# Tuning a minibinder against a Crenothrix transglycosylase SLT domain

The surface this binder covered combined aromatic rings, prolines and leucines with a few charged side chains, spread over helices, strands and loops. It belongs to a transglycosylase SLT domain-containing protein from Crenothrix polyspora, and the 68-residue minibinder met it mainly through its third helix.

Target sequence: MNRLSIVKTLLLAIIVGHTAPLYAFVPSGYQWVARQSQVPEHYFYGIALNESGKRLANKDYRPWPWTLNVEGKAYFYPTRKACHRALTGFLGQGKTIIDIGLMQVNWHYHHDKLGNPWQALDPYFNLHVGARILRHEYDKTHDWFQAVGRYHSPGQLSGQKQRATNYANNVFKRLARLRQRS

Starting binder: MKLTKLQKELLKFIKEHPEYLEEYKNIKTEKQKKELAEFIVDIFQLEKNIEEGFEEFVEFLQKYLKSQ

Predicted starting complex, target first:
Amino acid sequence: MNRLSIVKTLLLAIIVGHTAPLYAFVPSGYQWVARQSQVPEHYFYGIALNESGKRLANKDYRPWPWTLNVEGKAYFYPTRKACHRALTGFLGQGKTIIDIGLMQVNWHYHHDKLGNPWQALDPYFNLHVGARILRHEYDKTHDWFQAVGRYHSPGQLSGQKQRATNYANNVFKRLARLRQRS
Amino acid sequence: MKLTKLQKELLKFIKEHPEYLEEYKNIKTEKQKKELAEFIVDIFQLEKNIEEGFEEFVEFLQKYLKSQ
């Protein structure tokens, strides 16, 4: 096999890949944000599902933008206003260990990236912050499985690494199921 | 143009999220402007439990945002 044949094959695959979505189950907004932050769209969406997933009345399972996790307890709100009111209430009580929005970005750890509570709930902004966090973990590890796990548990202790592995396994298992159904 | 009830609901949703217009204006390409509009409609339909009319909402929303 000569080098020219290999190059032509790779060029064709790249051109074809740019004309169609890689994973049909990923909504276009997630595809777009993932592209802007140079993260794989299916890993990115898989994290969003794992973080803020909610079973809808029509039986679909979707990331829910008005989601808080306050000290380990999940809350789903019907609107941004309701979620924002609850968030500011919890912060006013001095609770700062709060995961916010589609990507469940932690206020205590990532406060400097989130702006104010209203902005932290903006679905577009929240997705971008989450994508940047995921990209940062990839830049450290050069391994998407480790990066996905470290999105949830970035520590170096063995228990933290085990939680990261468990998390990544859960995300990848969910993605395998979604590919089977599409 | 005469607005449907659901189109009025979408405009109300846009008013409750004032940063979307600014985000739309800051995007350079028409393709990416459409992608943002699709995302906004997806969130709107998700919140309101609406299953139909995605492309119609996107087209309507783009016309509205361009006029602003």

Nothing here was measured: the structures were computed, and each binding outcome reflects a model's assessment of that variant's interface. All changes were in the binder, and each variant was built on the best design so far.

## 1. L36M and N49G

What L36M and N49G produced was much weaker predicted binding. M36 lay against the target's W32 and Y124, as the leucine had, while G49 lost the asparagine's faint contact with target A57.

The whole binder also shifted. It picked up contacts with the target's S28, Q36 and Y124, but binder H17 left target W66 and R80, and binder E19 lost its salt bridge to R80. That trade may have been the cost, perhaps set off by the flexible glycine.

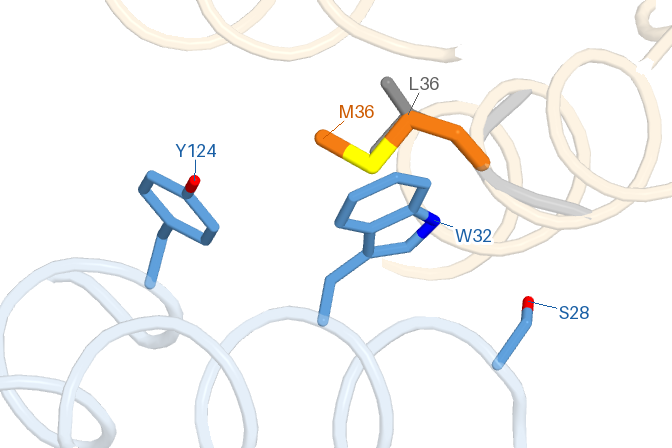
L36M near target S28, W32 and Y124, with the old binder laid onto the new pose (old side chain gray, new one orange, target residues blue). Dashes in these pictures mark polar contacts in a single prediction; some don't hold up in repeat predictions, and the text doesn't count them.

## 2. E23Q, L46N and E51R

With E23Q, L46N and E51R, binding would probably be severely compromised. The model could not place this variant reliably. Binder E23 had been near target D122, E51 had hydrogen-bonded to target N58, and L46 had rested on the target's L56, R62 and W64. A short, polar asparagine seemed a poor substitute on that largely greasy patch, although the changes could not be separated.

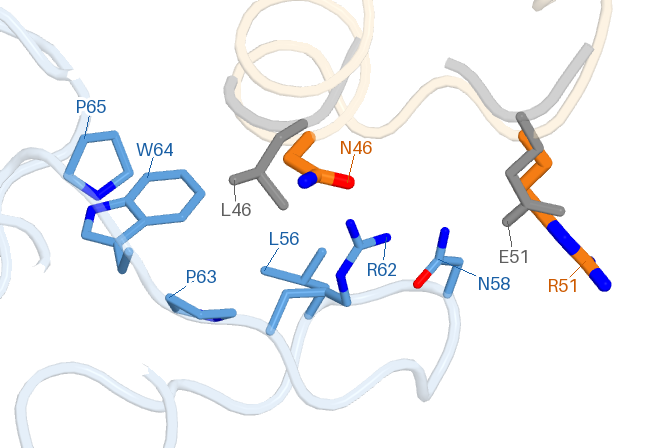
L46N and E51R near target L56, N58, R62 and W64.

## 3. E35R and I43Q

Under E35R and I43Q, the predicted interface became far weaker. No dependable binding arrangement emerged. Binder E35 had touched target W32 and formed a salt bridge with target R35, which an arginine would repel. Binder I43 had sat against the target's P65, W66 and P123, where a polar amide would probably be unwelcome.

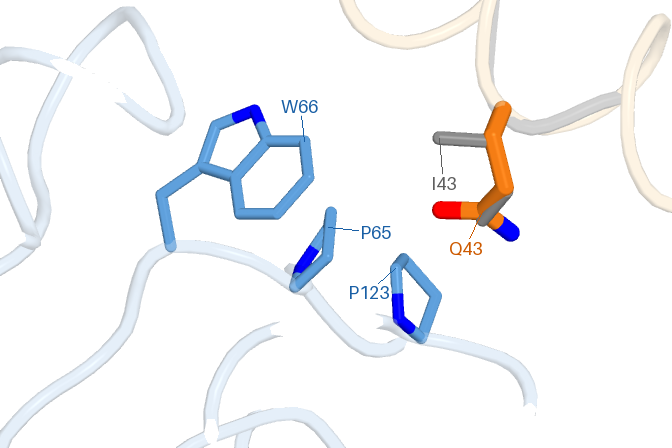
I43Q laid onto the earlier pose, with target P65, W66 and P123.

## 4. E23Q, E47Q and E51F

Predicted binding strength for the E23Q, E47Q and E51F variant was higher than for the starting design. Q23 stayed against target Y124 and replaced a like-charge encounter with target D122 with a hydrogen bond. Q47 kept the glutamate's hydrogen bond to target W66 and its contact with T79.

F51 gave up a hydrogen bond to target N58 but spread across L56, A57 and N58, while binder L46 lost touch with target W64. All three changes were carried forward, with their individual contributions unresolved.

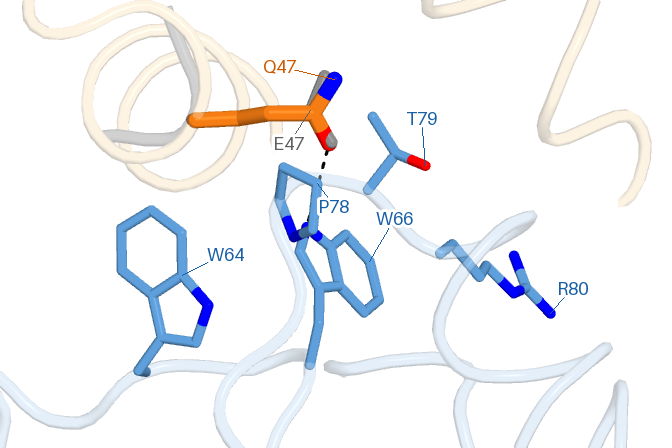
E47Q among target W64, W66, P78, T79 and R80.

## 5. Q32I and I43V

Q32I and I43V produced much weaker predicted binding. The model found no convincing placement. Binder Q32 had leaned on target W32, and I43 on the target's P65, W66 and P123. Valine is still hydrophobic but one carbon smaller, so this site may need a precise fit, though Q32I could also have been responsible.

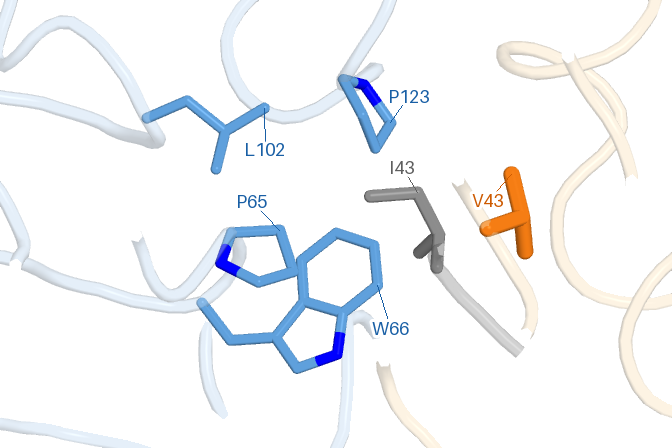
I43V laid onto the earlier pose, with target P65, W66, L102 and P123.

## 6. Y20E, F39R and L46K

If Y20E, F39R and L46K were made, binding would probably be badly impaired. The docking was too uncertain to show new contacts. Binder F39 had nestled among the target's G29, L102, P123, Y124 and L127, with Y20 against target P123 and L46 against target L56 and R62. Each change put a charge where nonpolar contact had been, and burying charges is usually expensive.

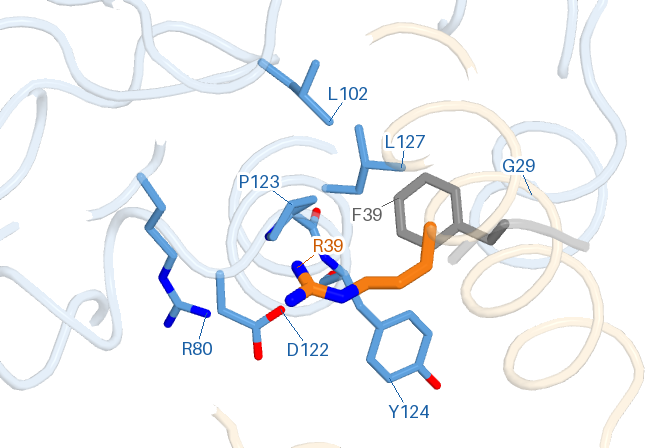
F39R laid onto the earlier pose, with target residues including G29, L102, P123, Y124 and L127.

## 7. Q23E and F51E

Under Q23E and F51E, the modelled interface became weaker. E23 lost the hydrogen bond to target D122 and again put two acids side by side. E51 traded the ring's contacts with target L56 and A57 for a hydrogen bond to N58, and binder L46 regained target W64. Of the earlier changes, only E47Q remained, and it evidently could not sustain the gain alone.

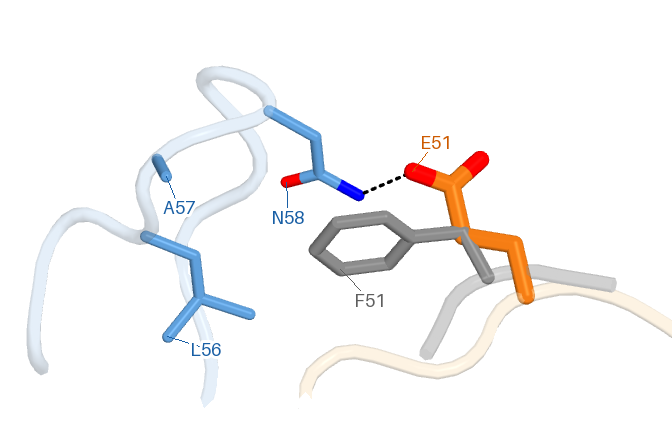
F51E beside target L56, A57 and N58.

## 8. Q47E and F51E

Predicted binding for the Q47E and F51E variant was about level with the best design so far, which stayed in place. E47 met target W66 and T79 just as glutamine had, and E51 again hydrogen-bonded to target N58.

This variant was simply the starting binder plus E23Q, so that change appeared to account for the gain in variant 4. The likely reason was that an amide can donate a hydrogen bond to target D122, whereas a carboxylate repels it.

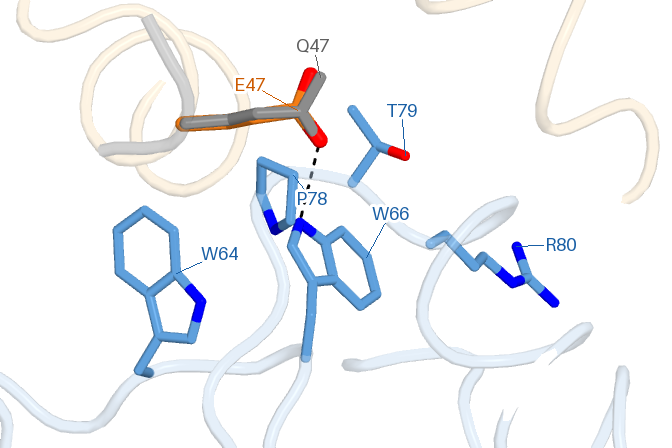
Q47E among target W64, W66, P78, T79 and R80.

## 9. Y20F and E35Q

What Y20F and E35Q produced was tighter predicted binding. F20 lay against target P123, as tyrosine had, and shedding the hydroxyl may have suited that nonpolar neighbor. Q35 kept its contact with target W32 but gave up the salt bridge to target R35, which was apparently dispensable. Binder E38 also settled against target S28. Both changes were carried forward, and neither could claim the credit alone.

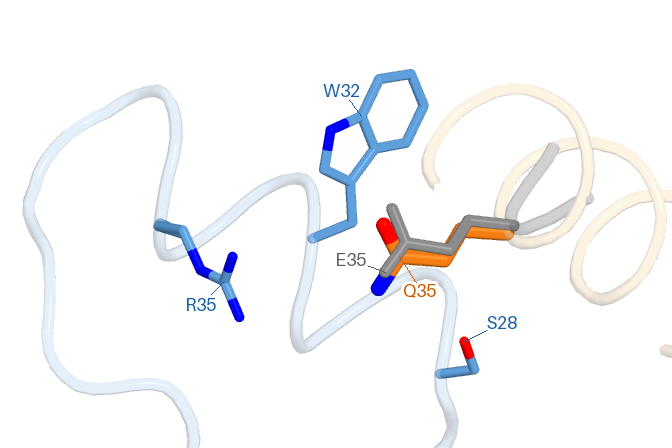
E35Q near target S28, W32 and R35.

## 10. Q23E and D42F

With Q23E and D42F, binding would probably suffer greatly. The model gave no trustworthy complex. The changes removed the groups behind binder Q23's hydrogen bond to target D122 and binder D42's salt bridge to target R62. Variant 7 had still docked with E23, so losing the salt bridge or adding a bulky ring plausibly did further damage.

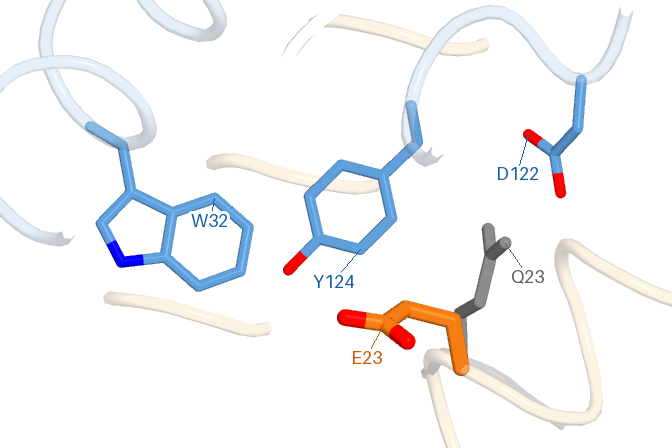
Q23E laid onto the earlier pose, with target W32, D122 and Y124.

## 11. F20Y, Q35P and L46W

Under F20Y, Q35P and L46W, the computed interface became much weaker. The binder's position was left uncertain. Tyrosine had already been accommodated near target P123, making the other changes likelier culprits. Proline could distort the third helix where binder Q35 had met target W32, and tryptophan might be too large for the leucine's place against target L56 and R62.

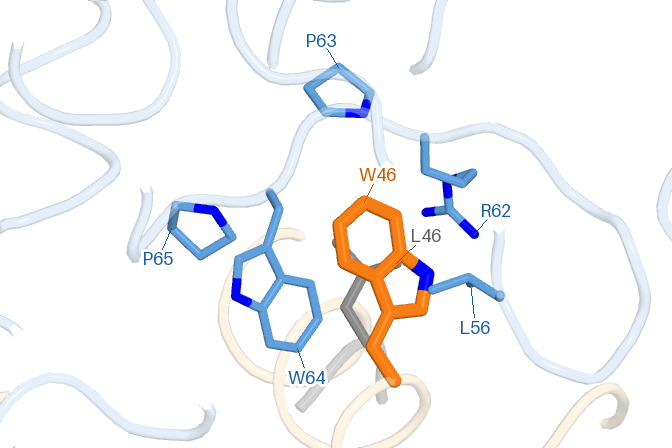
L46W near target L56, R62, P63, W64 and P65.

## 12. E19Q and L46F

Predicted binding strength for the E19Q and L46F variant was far below that of the best design so far. No reliable pose was found. Binder E19 had formed a salt bridge with target R80 and a hydrogen bond with W118. Glutamine would forfeit the salt bridge, even while easing repulsion from target D122. Phenylalanine kept position 46 hydrophobic, but its flat ring may have fitted target L56 and R62 poorly.

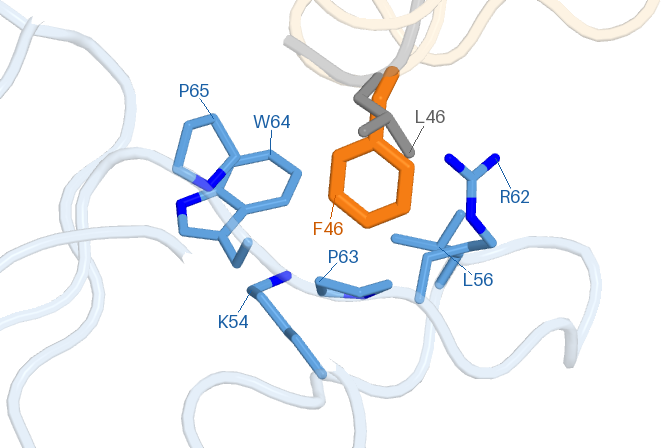
L46F laid onto the earlier pose, with target residues including L56, R62 and W64.

## 13. K31A, Q35E and F51W

K31A, Q35E and F51W produced far weaker predicted binding. The model could not settle on a complex, and the old contacts did not explain why. Removing binder K31 should have eased repulsion from target R35, and glutamate had occupied binder position 35 before. Tryptophan might have been too bulky beside target L56, A57 and N58, or the alanine might have affected the binder's own fold.

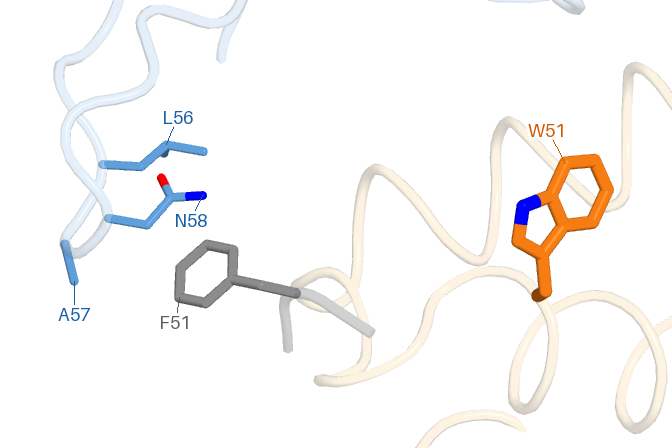
F51W laid onto the earlier pose, with target L56, A57 and N58.

## 14. F20Y and F51T

If F20Y and F51T were made, binding would probably be reduced. Y20 only grazed target D122 and P123, and T51 only brushed target N58. Binder L36 gained contact with target W32, but E38 no longer rested against target S28 and F39 lost target L102. Since the ring at position 51 had seemed dispensable in variant 8, the result hinted that F20 mattered, though threonine could have carried its own cost.

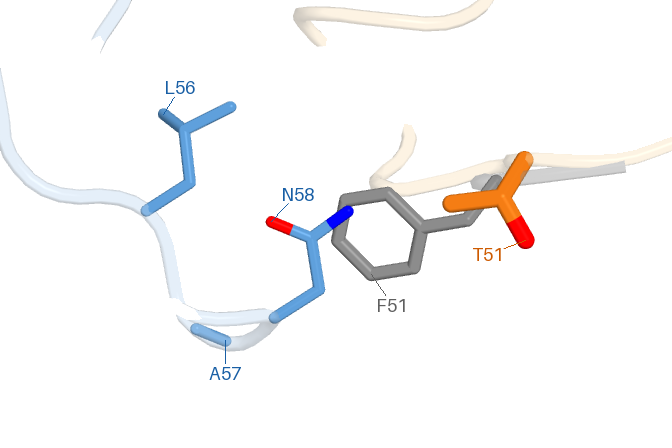
F51T beside target L56, A57 and N58.

## 15. E19H, L36Y and F51N

Under E19H, L36Y and F51N, the predicted interface became far weaker. H19 hydrogen-bonded to target R80 and D122, but lacked the glutamate's salt bridge and its bond to target W118. Y36 reached target W32 as well as Y124, and N51 hydrogen-bonded to target N58 while leaving L56 and A57.

Binder H17 also lost its contact with target W66 and its hydrogen bond to R80. As in variant 1, new contacts apparently could not make up for a loosened grip around R80.

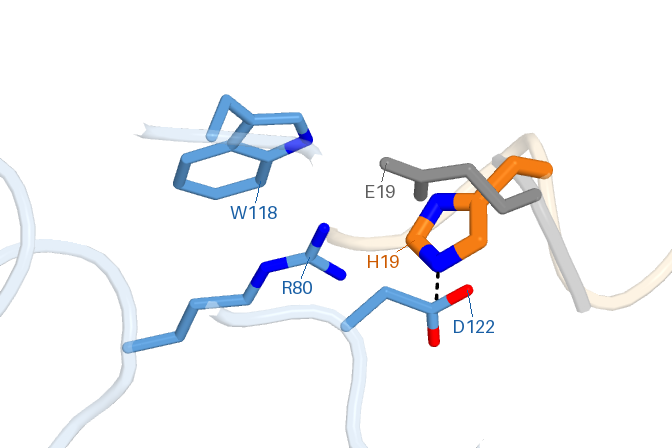
E19H near target R80, W118 and D122.

## 16. L46Q and F51M

Predicted binding for the L46Q and F51M variant fell far short of the best design so far. Its placement was unreliable. Binder F51 had covered target L56, A57 and N58, but other residues there had still allowed docking. Suspicion therefore fell more on the polar glutamine replacing leucine against target L56 and R62.

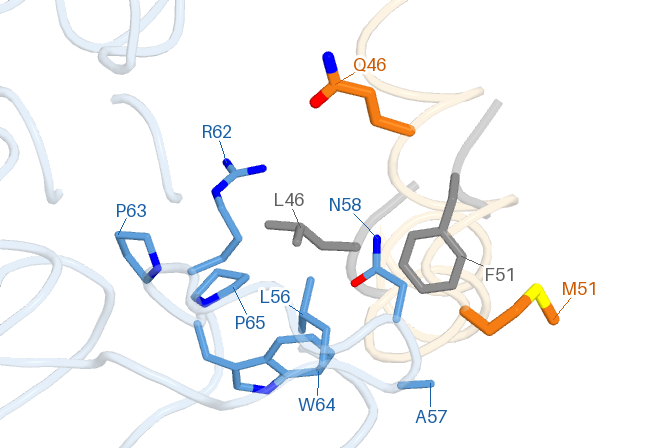
L46Q and F51M laid onto the earlier pose, with target residues including L56, A57, N58 and R62.

## 17. E16R and F20Q

What E16R and F20Q produced was much weaker predicted binding. No credible docking resulted. Binder E16 had only skimmed target W118, whereas F20 had sat against target P123. Aromatic rings stack well on proline, so losing the ring was a plausible cause, although the charge reversal at position 16 may have contributed.

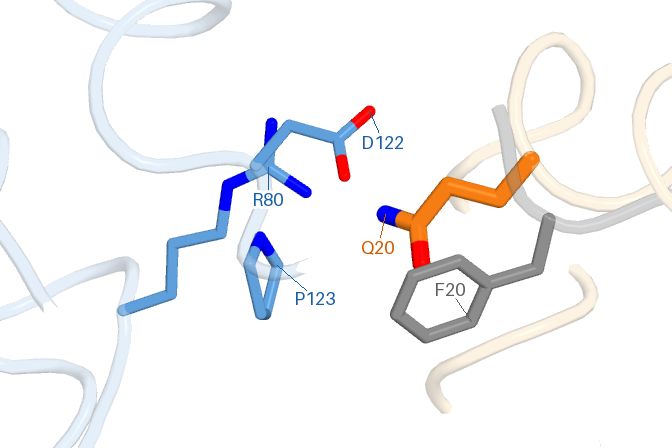
F20Q laid onto the earlier pose, with target R80, D122 and P123.

## What this target wants from a binder

The best design overall was variant 9, carrying Y20F, E23Q, E35Q, E47Q and E51F. It had a confidently modelled interface and was predicted to bind far better than the starting design.

Final binder: MKLTKLQKELLKFIKEHPEFLEQYKNIKTEKQKKQLAEFIVDIFQLQKNIFEGFEEFVEFLQKYLKSQ

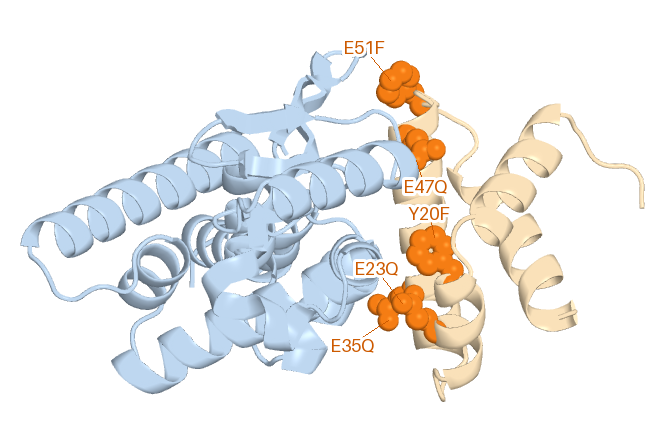
The whole final complex, with the target pale blue, the binder pale orange and side chains that differ from the start as orange spheres.

The predictions favored a hydrophobic core along the binder's third helix: F39 against target P123, Y124 and L127, I43 against P65 and W66, and L46 against L56 and R62. Every variant altering these binder positions fared badly, though always with other changes present. An aromatic ring at binder position 20, probably best as phenylalanine, suited target P123.

Around that core, the clearest preference was for neutral glutamine at binder position 23, facing target D122. The predictions also favored keeping binder H17 and E19 on target R80, and D42 on target R62. Glutamine served at position 35, while positions 47 and 51 did about as well with glutamates as with Q47 and F51.

The things to avoid, going by these predictions, were an acid at position 23, polar or differently sized residues in the core, proline within the third helix, and extra contacts gained at the expense of those around target R80.